Side-chain replacements in a minibinder against an arthropod POPDC1-3 domain-containing protein

The site on this arthropod POPDC1-3 domain-containing protein posed a problem of mixed chemistry: its largely helical surface set greasy side chains among polar and charged ones. A binder had to cover the former without stranding the latter. The structures and outcomes described here were computed, not measured, and may not reflect real binding.

Target sequence: MGTQVYKSLFQPLKVSRHQFKRVINCMKLIRYVKFQEIYAQEKITRVDSLSLVLSGRLVISQNGRALHIVSQHQFLDSPEWFGVSTDEFFQVSATAIEDSRVLIWHRDKLKLTIMGDQFLQAVFDHILGRDVVKKLMQVNESLSGMGNGHCIANLSDESETKPLLVVKKGEESGSITAIINRQLQGRKLHP

Starting binder sequence: NNEEQLKGLSPEQRKMLRELKKANPKMMKAARKVAIVLEKAAKEGKPPDQDEAKDGNEVLKEFQ

Predicted complex (target, then binder):
């Protein structure tokens, strides 16, 4: 059940356990995603869900380049909630970098369920809006090569001429992005 | 039917709803802008340019 999710994301916004049960009852399933398993593949997987990481970590990448990491109580597909994409398919890939559990709702069914509830609608807009904005912070730190005091090492400044760093899983030698890029490249992902 | 929904909320929930109604429009606008920036970066396979990143960061500061 989502007791940790409730306490982390919903309870601070004063959502009751009864209201939270209504939300959870709309879920489609919980998916177990093994280390290195592809959760979503760019330009192949349809965007029809709202996906919340319950445990583990997944890397978001495009053309083999990691953009950011999605971890516990963060959403894999929060940008699509706001309807700005013109494409029915993921523009990025999501791959587990450790064994992960992902809570999945049918996006349209969830939206219908909360559409008649002004309070829950406001809550979801807030939770997902914050999640989207935080993704930009992570992407900027990773790709710009600046500000790695808290999240991502400064390795990408020379990326056009520098090969991806070779770092085994579990070695903390530099940018988390560089480590993830190496793992993705080694998997030889094919559309 | 907004009045019926408000009547079903606790006092704490009514206060929270008022706060979210004040914050959400600005945050939603920022989130849409950031979503566009992220989609462009993903399609191009490269980071947002400095102007796009700066605009997103200014919005983030407003939510701190």
């Amino acid at each position: 059940m989502g007791t940790q999710v409730y306490k982390s994301l919903f309870q601070p916004l004063k959502v009751s356990r009864h209201q939270f049960k209504r939300v959870i009852n709309c879920m489609k399933l919980i998916r177990y995603v093994k280390f290195q398993e592809i959760y979503a593949q760019e330009k192949i997987t349809r965007v029809d869900s709202l996906s919340l990481v319950l445990s583990g970590r997944l890397v978001i990448s495009q053309n083999g380049r990691a953009l950011h990491i999605v971890s516990q109580h963060q959403f894999l597909d929060s940008p699509e909630w706001f309807g700005v994409s013109t494409d029915e398919f993921f523009q990025v890939s999501a791959t587990a970098i450790e064994d992960s559990r992902v809570l999945i709702w049918h996006r349209d069914k969830l939206k219908l369920t909360i559409m008649g509830d002004q309070f829950l609608q406001a809550v979801f807009d807030h939770i997902l809006g914050r999640d989207v904005v935080k993704k930009l912070m992570q992407v900027n730190e990773s790709l710009s090569g600046m500000g790695n005091g808290h999240c991502i090492a400064n390795l990408s400044d020379e990326s056009e001429t520098k090969p991806l760093l070779v770092v085994k899983k579990g070695e903390e030698s530099g940018s988390i992005t560089a480590i993830i890029n190496r793992q993705l490249q080694g998997r030889k992902l094919h559309p | 039917n907004n009045e019926e929904q408000l009547k079903g909320l606790s006092p704490e929930q009514r206060k929270m709803l008022r706060e979210l109604k004040k914050a959400n429009p600005k945050m939603m606008k920022a989130a849409r802008k950031v979503a566009i920036v992220l989609e462009k970066a993903a399609k191009e396979g490269k980071p947002p340019d400095q102007d796009e990143a700066k605009d997103g960061n200014e919005v983030l500061k407003e939510f701190q």

The 64-residue binder had three helices. Its second helix made most of the contacts, running from target Phe119 towards target Leu136. Each step altered the best binder so far, termed the incumbent.

The first step put glutamine in place of Glu12 and Glu39, lysine in place of Leu17 and isoleucine in place of Leu20. This binder was expected to bind far less avidly than the incumbent. No reliable pose emerged. Leu17 had covered target Gln118 and Phe119, and Leu20 target Ala122, Val123 and His126, so charge and altered branching may have disrupted this patch, although no replacement was isolated.

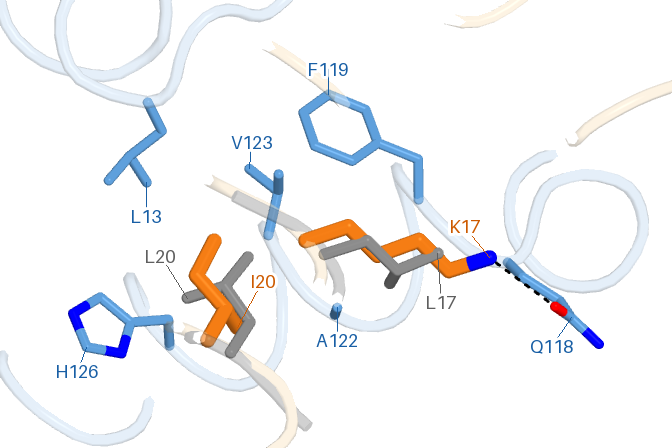
Isoleucine in place of Leu20 and lysine in place of Leu17 near target Gln118, Phe119, Ala122, Val123 and His126, with old side chains gray, new ones orange and target residues blue. These views use one predicted model apiece and draw its polar contacts as dashes; the text counts only contacts that most of the models share.

Step 2 introduced serine in place of Asn1, histidine in place of Gln5 and methionine in place of Ala53. The set was predicted to strengthen binding and became the incumbent. Ala53, in the third helix, had only grazed the target, whereas the longer methionine reached target Leu136, Met137 and Asn140. That packing plausibly outweighed the loss of Gln5's hydrogen bonds to target Gly116 and Gln118. Neither Ser1 nor His5 made steady contact.

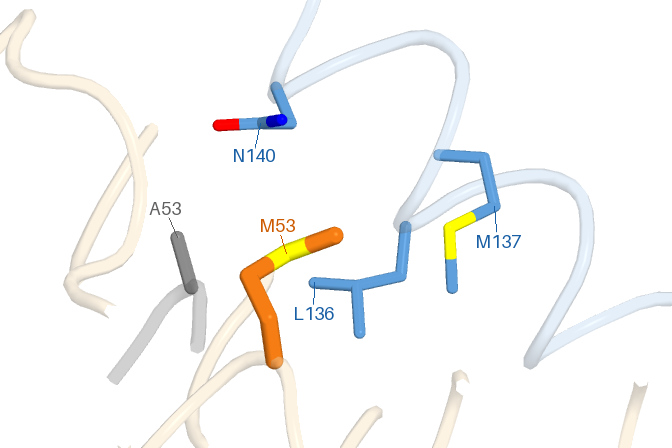
Methionine in place of Ala53, with target Leu136, Met137 and Asn140.

With tryptophan in place of Leu9, in step 3, the binder likely ranked below the incumbent. Both side chains rested on target Phe119 from the loop before the second helix. However, binder Lys21 and Asn24 lost hydrogen bonds to target Gln118, Ala122 and His126, suggesting that the bulky ring disturbed the helix's seating.

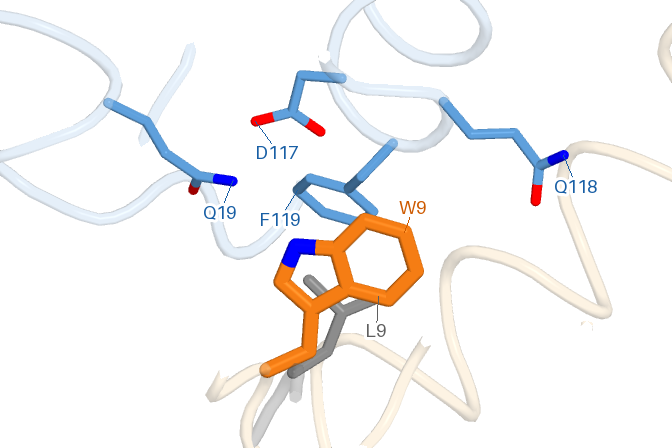
Tryptophan in place of Leu9, with target Gln19, Asp117, Gln118 and Phe119.

Step 4, methionine in place of Leu9 and isoleucine in place of Arg32 and Val37, left predicted affinity about the same and was not kept. Met9 retained target Phe119, Ile32 retained target Phe82 and Val84, and Ile37 loosened its contact with target Leu136. Arginine's charge therefore seemed dispensable in this pose.

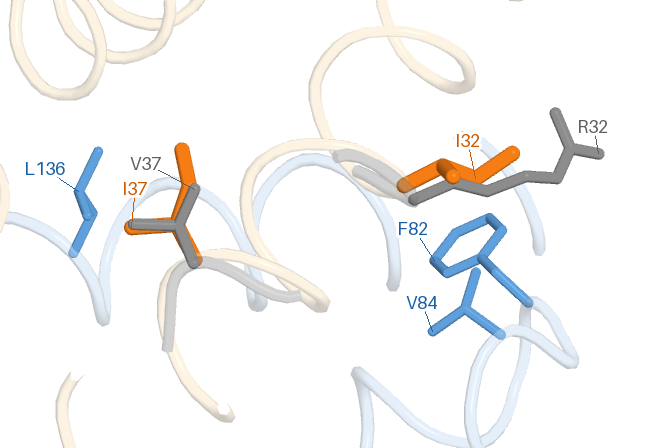
Isoleucine in place of Arg32 and Val37, with target Phe82, Val84 and Leu136.

Step 5 put tyrosine in place of Lys21 and Leu38, isoleucine in place of Asn24 and methionine in place of Val37. The product was expected to bind far less avidly. The pose shifted, and Tyr38 left the leucine's site on target Lys135, Leu136 and Val139 for target Gln62, Leu67, His68 and Pro79. Hydrogen bonds from binder positions 21 and 24 also vanished, so ring bulk was only one possible cause.

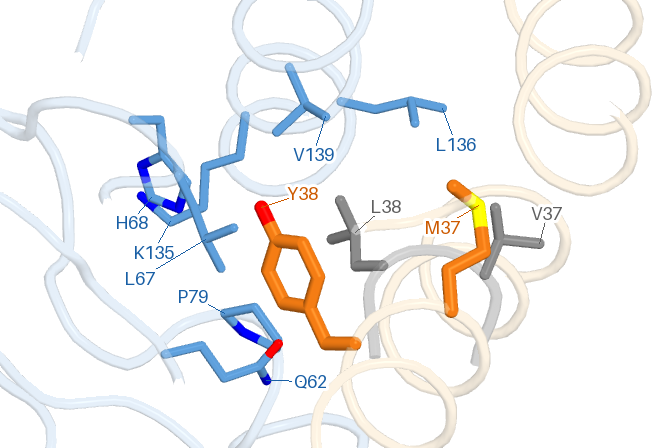
Tyrosine in place of Leu38 and methionine in place of Val37, with target residues including His68, Pro79, Leu136 and Val139.

In step 6, serine in place of Asn2, alanine in place of Met53, and leucine in place of Met16 and Asn57 were predicted to weaken binding. Leu16 preserved contacts with target Leu13, Lys14 and Phe119. Ala53 gave up most of the methionine's packing, and Leu57, although it reached target Leu136 and Asn140 in a shifted pose, apparently did not compensate.

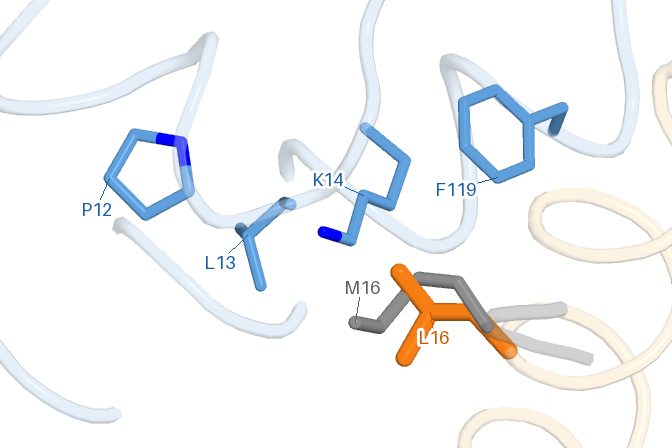
Leucine in place of Met16, with target Pro12, Leu13, Lys14 and Phe119.

With phenylalanine in place of Leu20, in step 7, the binder likely fell below the incumbent. The ring kept the leucine's partners and added target Leu13. Further along the helix, however, binder Asn24, Met27 and Ala31 lost contacts with target His126, Arg130 and Gly129, respectively. The larger side chain may have propped the helix away from the surface.

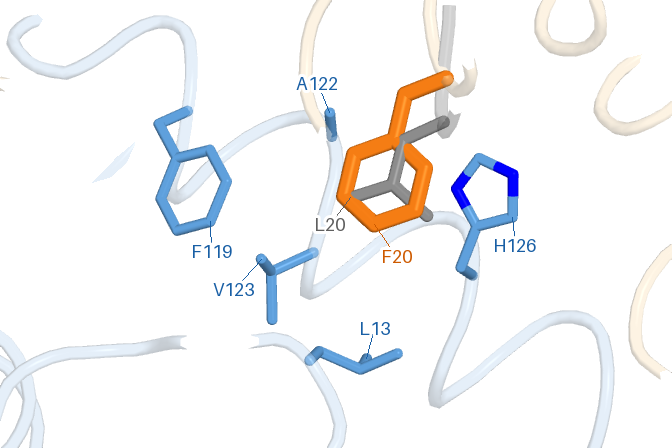
Phenylalanine in place of Leu20, with target Leu13, Phe119, Ala122, Val123 and His126.

Step 8, glycine in place of Ala31, tyrosine in place of Val34 and valine in place of Leu38, made little difference to predicted affinity and was not kept. In a shifted pose, Gly31 lost close packing and Val38 moved to target Leu67. Tyr34 hydrogen-bonded to target His68 and covered target Lys135 and Leu136, former partners of Leu38, perhaps offsetting those losses.

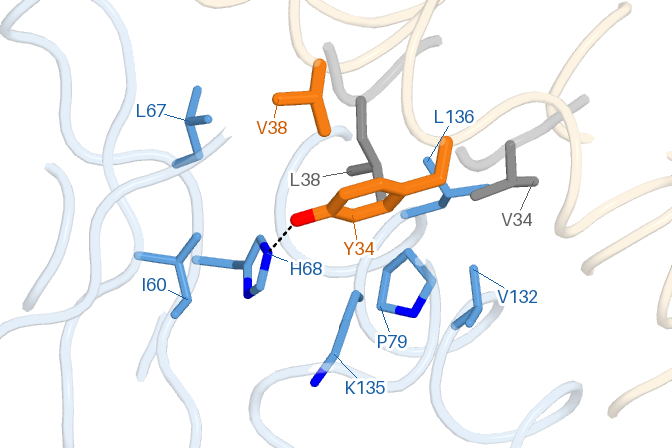
Tyrosine in place of Val34 and valine in place of Leu38 near target His68, Leu67, Lys135 and Leu136, with the old binder laid onto the new pose.

Step 9 put lysine in place of Arg18, histidine in place of Glu39, serine in place of Ala41 and isoleucine in place of Met53. This binder was expected to bind less avidly. His39 gained a hydrogen bond to target Glu80, while positions 18 and 41 stayed peripheral. The shorter, branched Ile53 no longer reached target Leu136, and binder Leu60 lost target Met137, suggesting a looser third helix.

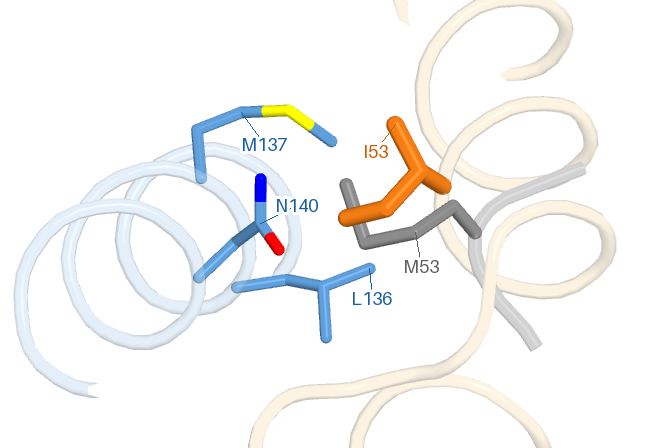
Isoleucine in place of Met53, with target Leu136, Met137 and Asn140.

In step 10, serine in place of Ala41 alone was predicted to strengthen binding, and it was carried forward. Both residues merely brushed target Val139 and Leu143, so the contacts did not explain the gain. The result implied that the previous decline arose from the accompanying replacements.

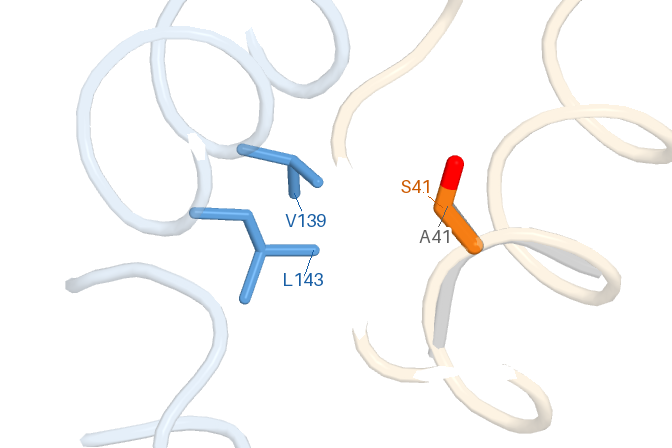
Serine in place of Ala41, with target Val139 and Leu143.

With valine in place of Met16, arginine in place of Ile36 and isoleucine in place of Leu60, the step 11 binder likely ranked below the incumbent. Val16 kept its partners, but Arg36 abandoned the hydrophobic contact with target Val84, and Ile60 exchanged target Lys134 for Leu136. The pose shifted and the middle of the second helix lost packing, which may have accounted for the decline.

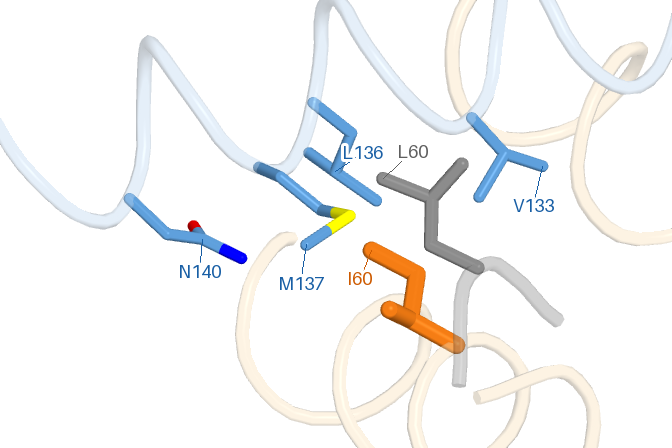
Isoleucine in place of Leu60 near target Val133, Leu136, Met137 and Asn140, with the old binder laid onto the new pose.

Step 12, glutamine in place of Leu9, alanine in place of Leu20, phenylalanine in place of Leu38 and leucine in place of Phe63, brought a large predicted loss of affinity. Gln9 still touched target Phe119, but Ala20 and Leu63 both withdrew from target His126, probably leaving it poorly covered. The pose shifted, and Phe38, like the earlier tyrosine, moved towards target Gln62 and Pro79.

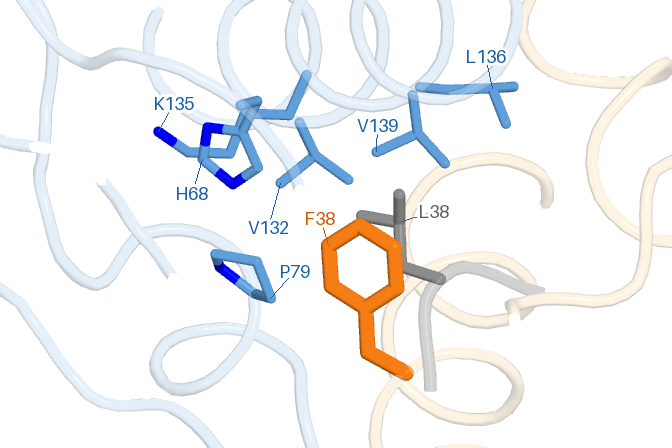
Phenylalanine in place of Leu38, with target residues including Pro79, Lys135, Leu136 and Val139.

The step 13 binder, with arginine in place of Lys21, was expected to bind about as avidly as the incumbent, which was retained. Arginine lost the packing against target Gln118 but kept a hydrogen bond to it, consistent with either long donor serving here.

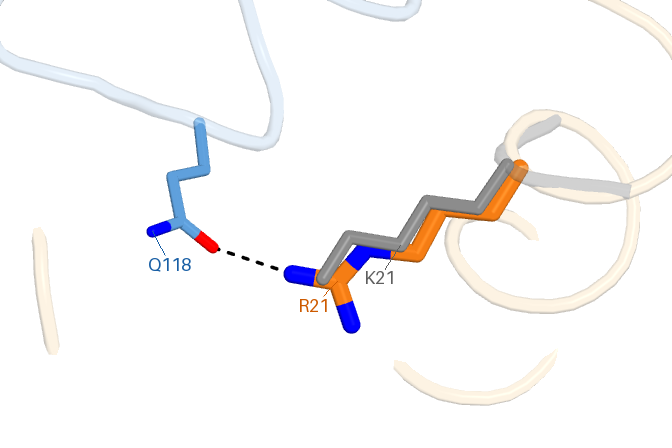
Arginine in place of Lys21, with target Gln118.

In step 14, glutamine in place of His5, lysine in place of Glu52 and alanine in place of Met53 were predicted to weaken binding. Gln5 recovered its original hydrogen bonds, and Lys52 made no steady contact. Ala53 touched target Leu136 but lost Met137 and Asn140, again pointing to the methionine's reach, although that replacement was not isolated.

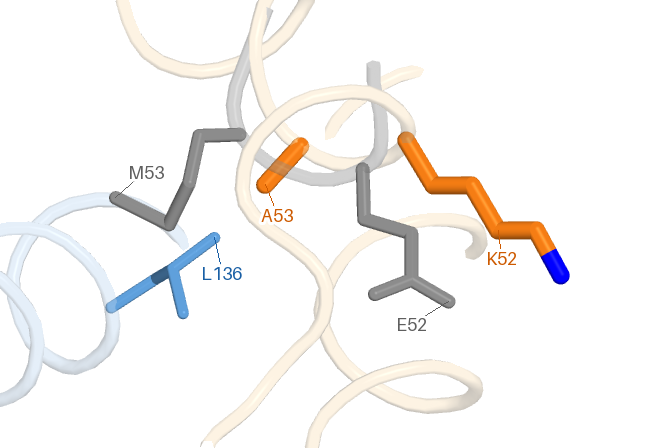
Alanine in place of Met53 and lysine in place of Glu52 near target Leu136, with the old binder laid onto the new pose.

Step 15 put leucine in place of Asn24, Met28 and Asn57, and serine in place of Ala35. With these, the binder likely ranked above the incumbent, and it took over that role. Leu24 traded a hydrogen bond to target Ala122 for packing on Asp125, Leu28 kept target Phe82, and Leu57 kept target Met137. The pose shifted, and Ser35 left target Pro79 and Val84, hydrogen-bonding to the backbone of target Thr177 and contacting Asn181. Binder Arg32 reached target Gln185 as Ala31 lost its packing. Engaging this additional target helix may have produced the gain, but no single replacement could be credited.

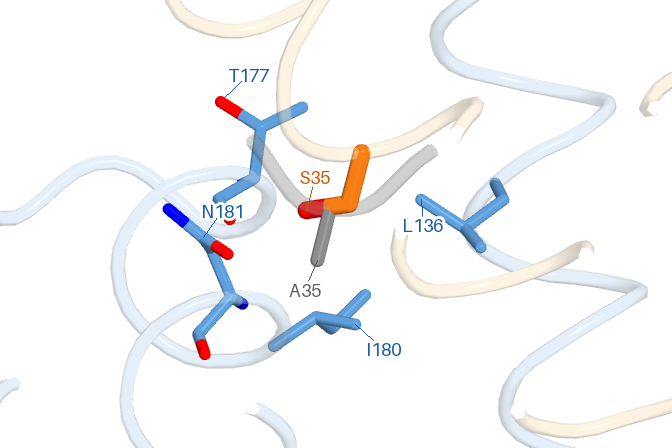
Serine in place of Ala35 near target Leu136, Thr177, Ile180 and Asn181, with the old binder laid onto the new pose.

This design, combining steps 2, 10 and 15, was the best overall, with a confidently modelled interface and far better predicted binding than the start.

Final binder sequence: SNEEHLKGLSPEQRKMLRELKKALPKMLKAARKVSIVLEKSAKEGKPPDQDEMKDGLEVLKEFQ

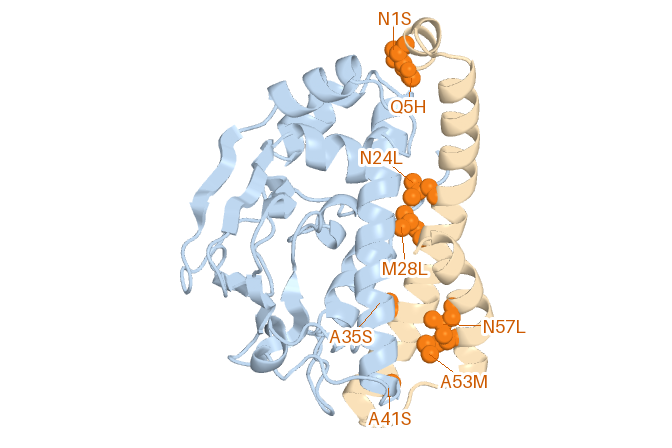
The final complex, with the target pale blue, the binder pale orange and side chains differing from the start as orange spheres.

Overall, the predictions favored medium-sized hydrophobic side chains along the binder: Leu9, Met16 and Leu17 around target Phe119, Leu20 on target Ala122, Val123 and His126, Leu38 on target Leu136 and Val139, and Met27, Leu57 and Leu60 along target Val133 and Met137. Phe63 helped cover target His126. Polar contacts came from binder Gln13 to target Lys14 and Gln19, and from Ser35 and Glu39 to target Thr177 and Asn181. Serine was favored at binder position 41, and methionine at 53 in the earlier pose, although neither was a clear contact in the final complex.

The predictions argued most directly against tryptophan at binder position 9 and phenylalanine at 20. Less certainly, because other replacements accompanied them, they disfavored aromatic rings at 38, charge at 17, isoleucine or alanine at 20 and shorter side chains at 53. Extra bulk appeared unhelpful wherever it unseated the rest of the second helix.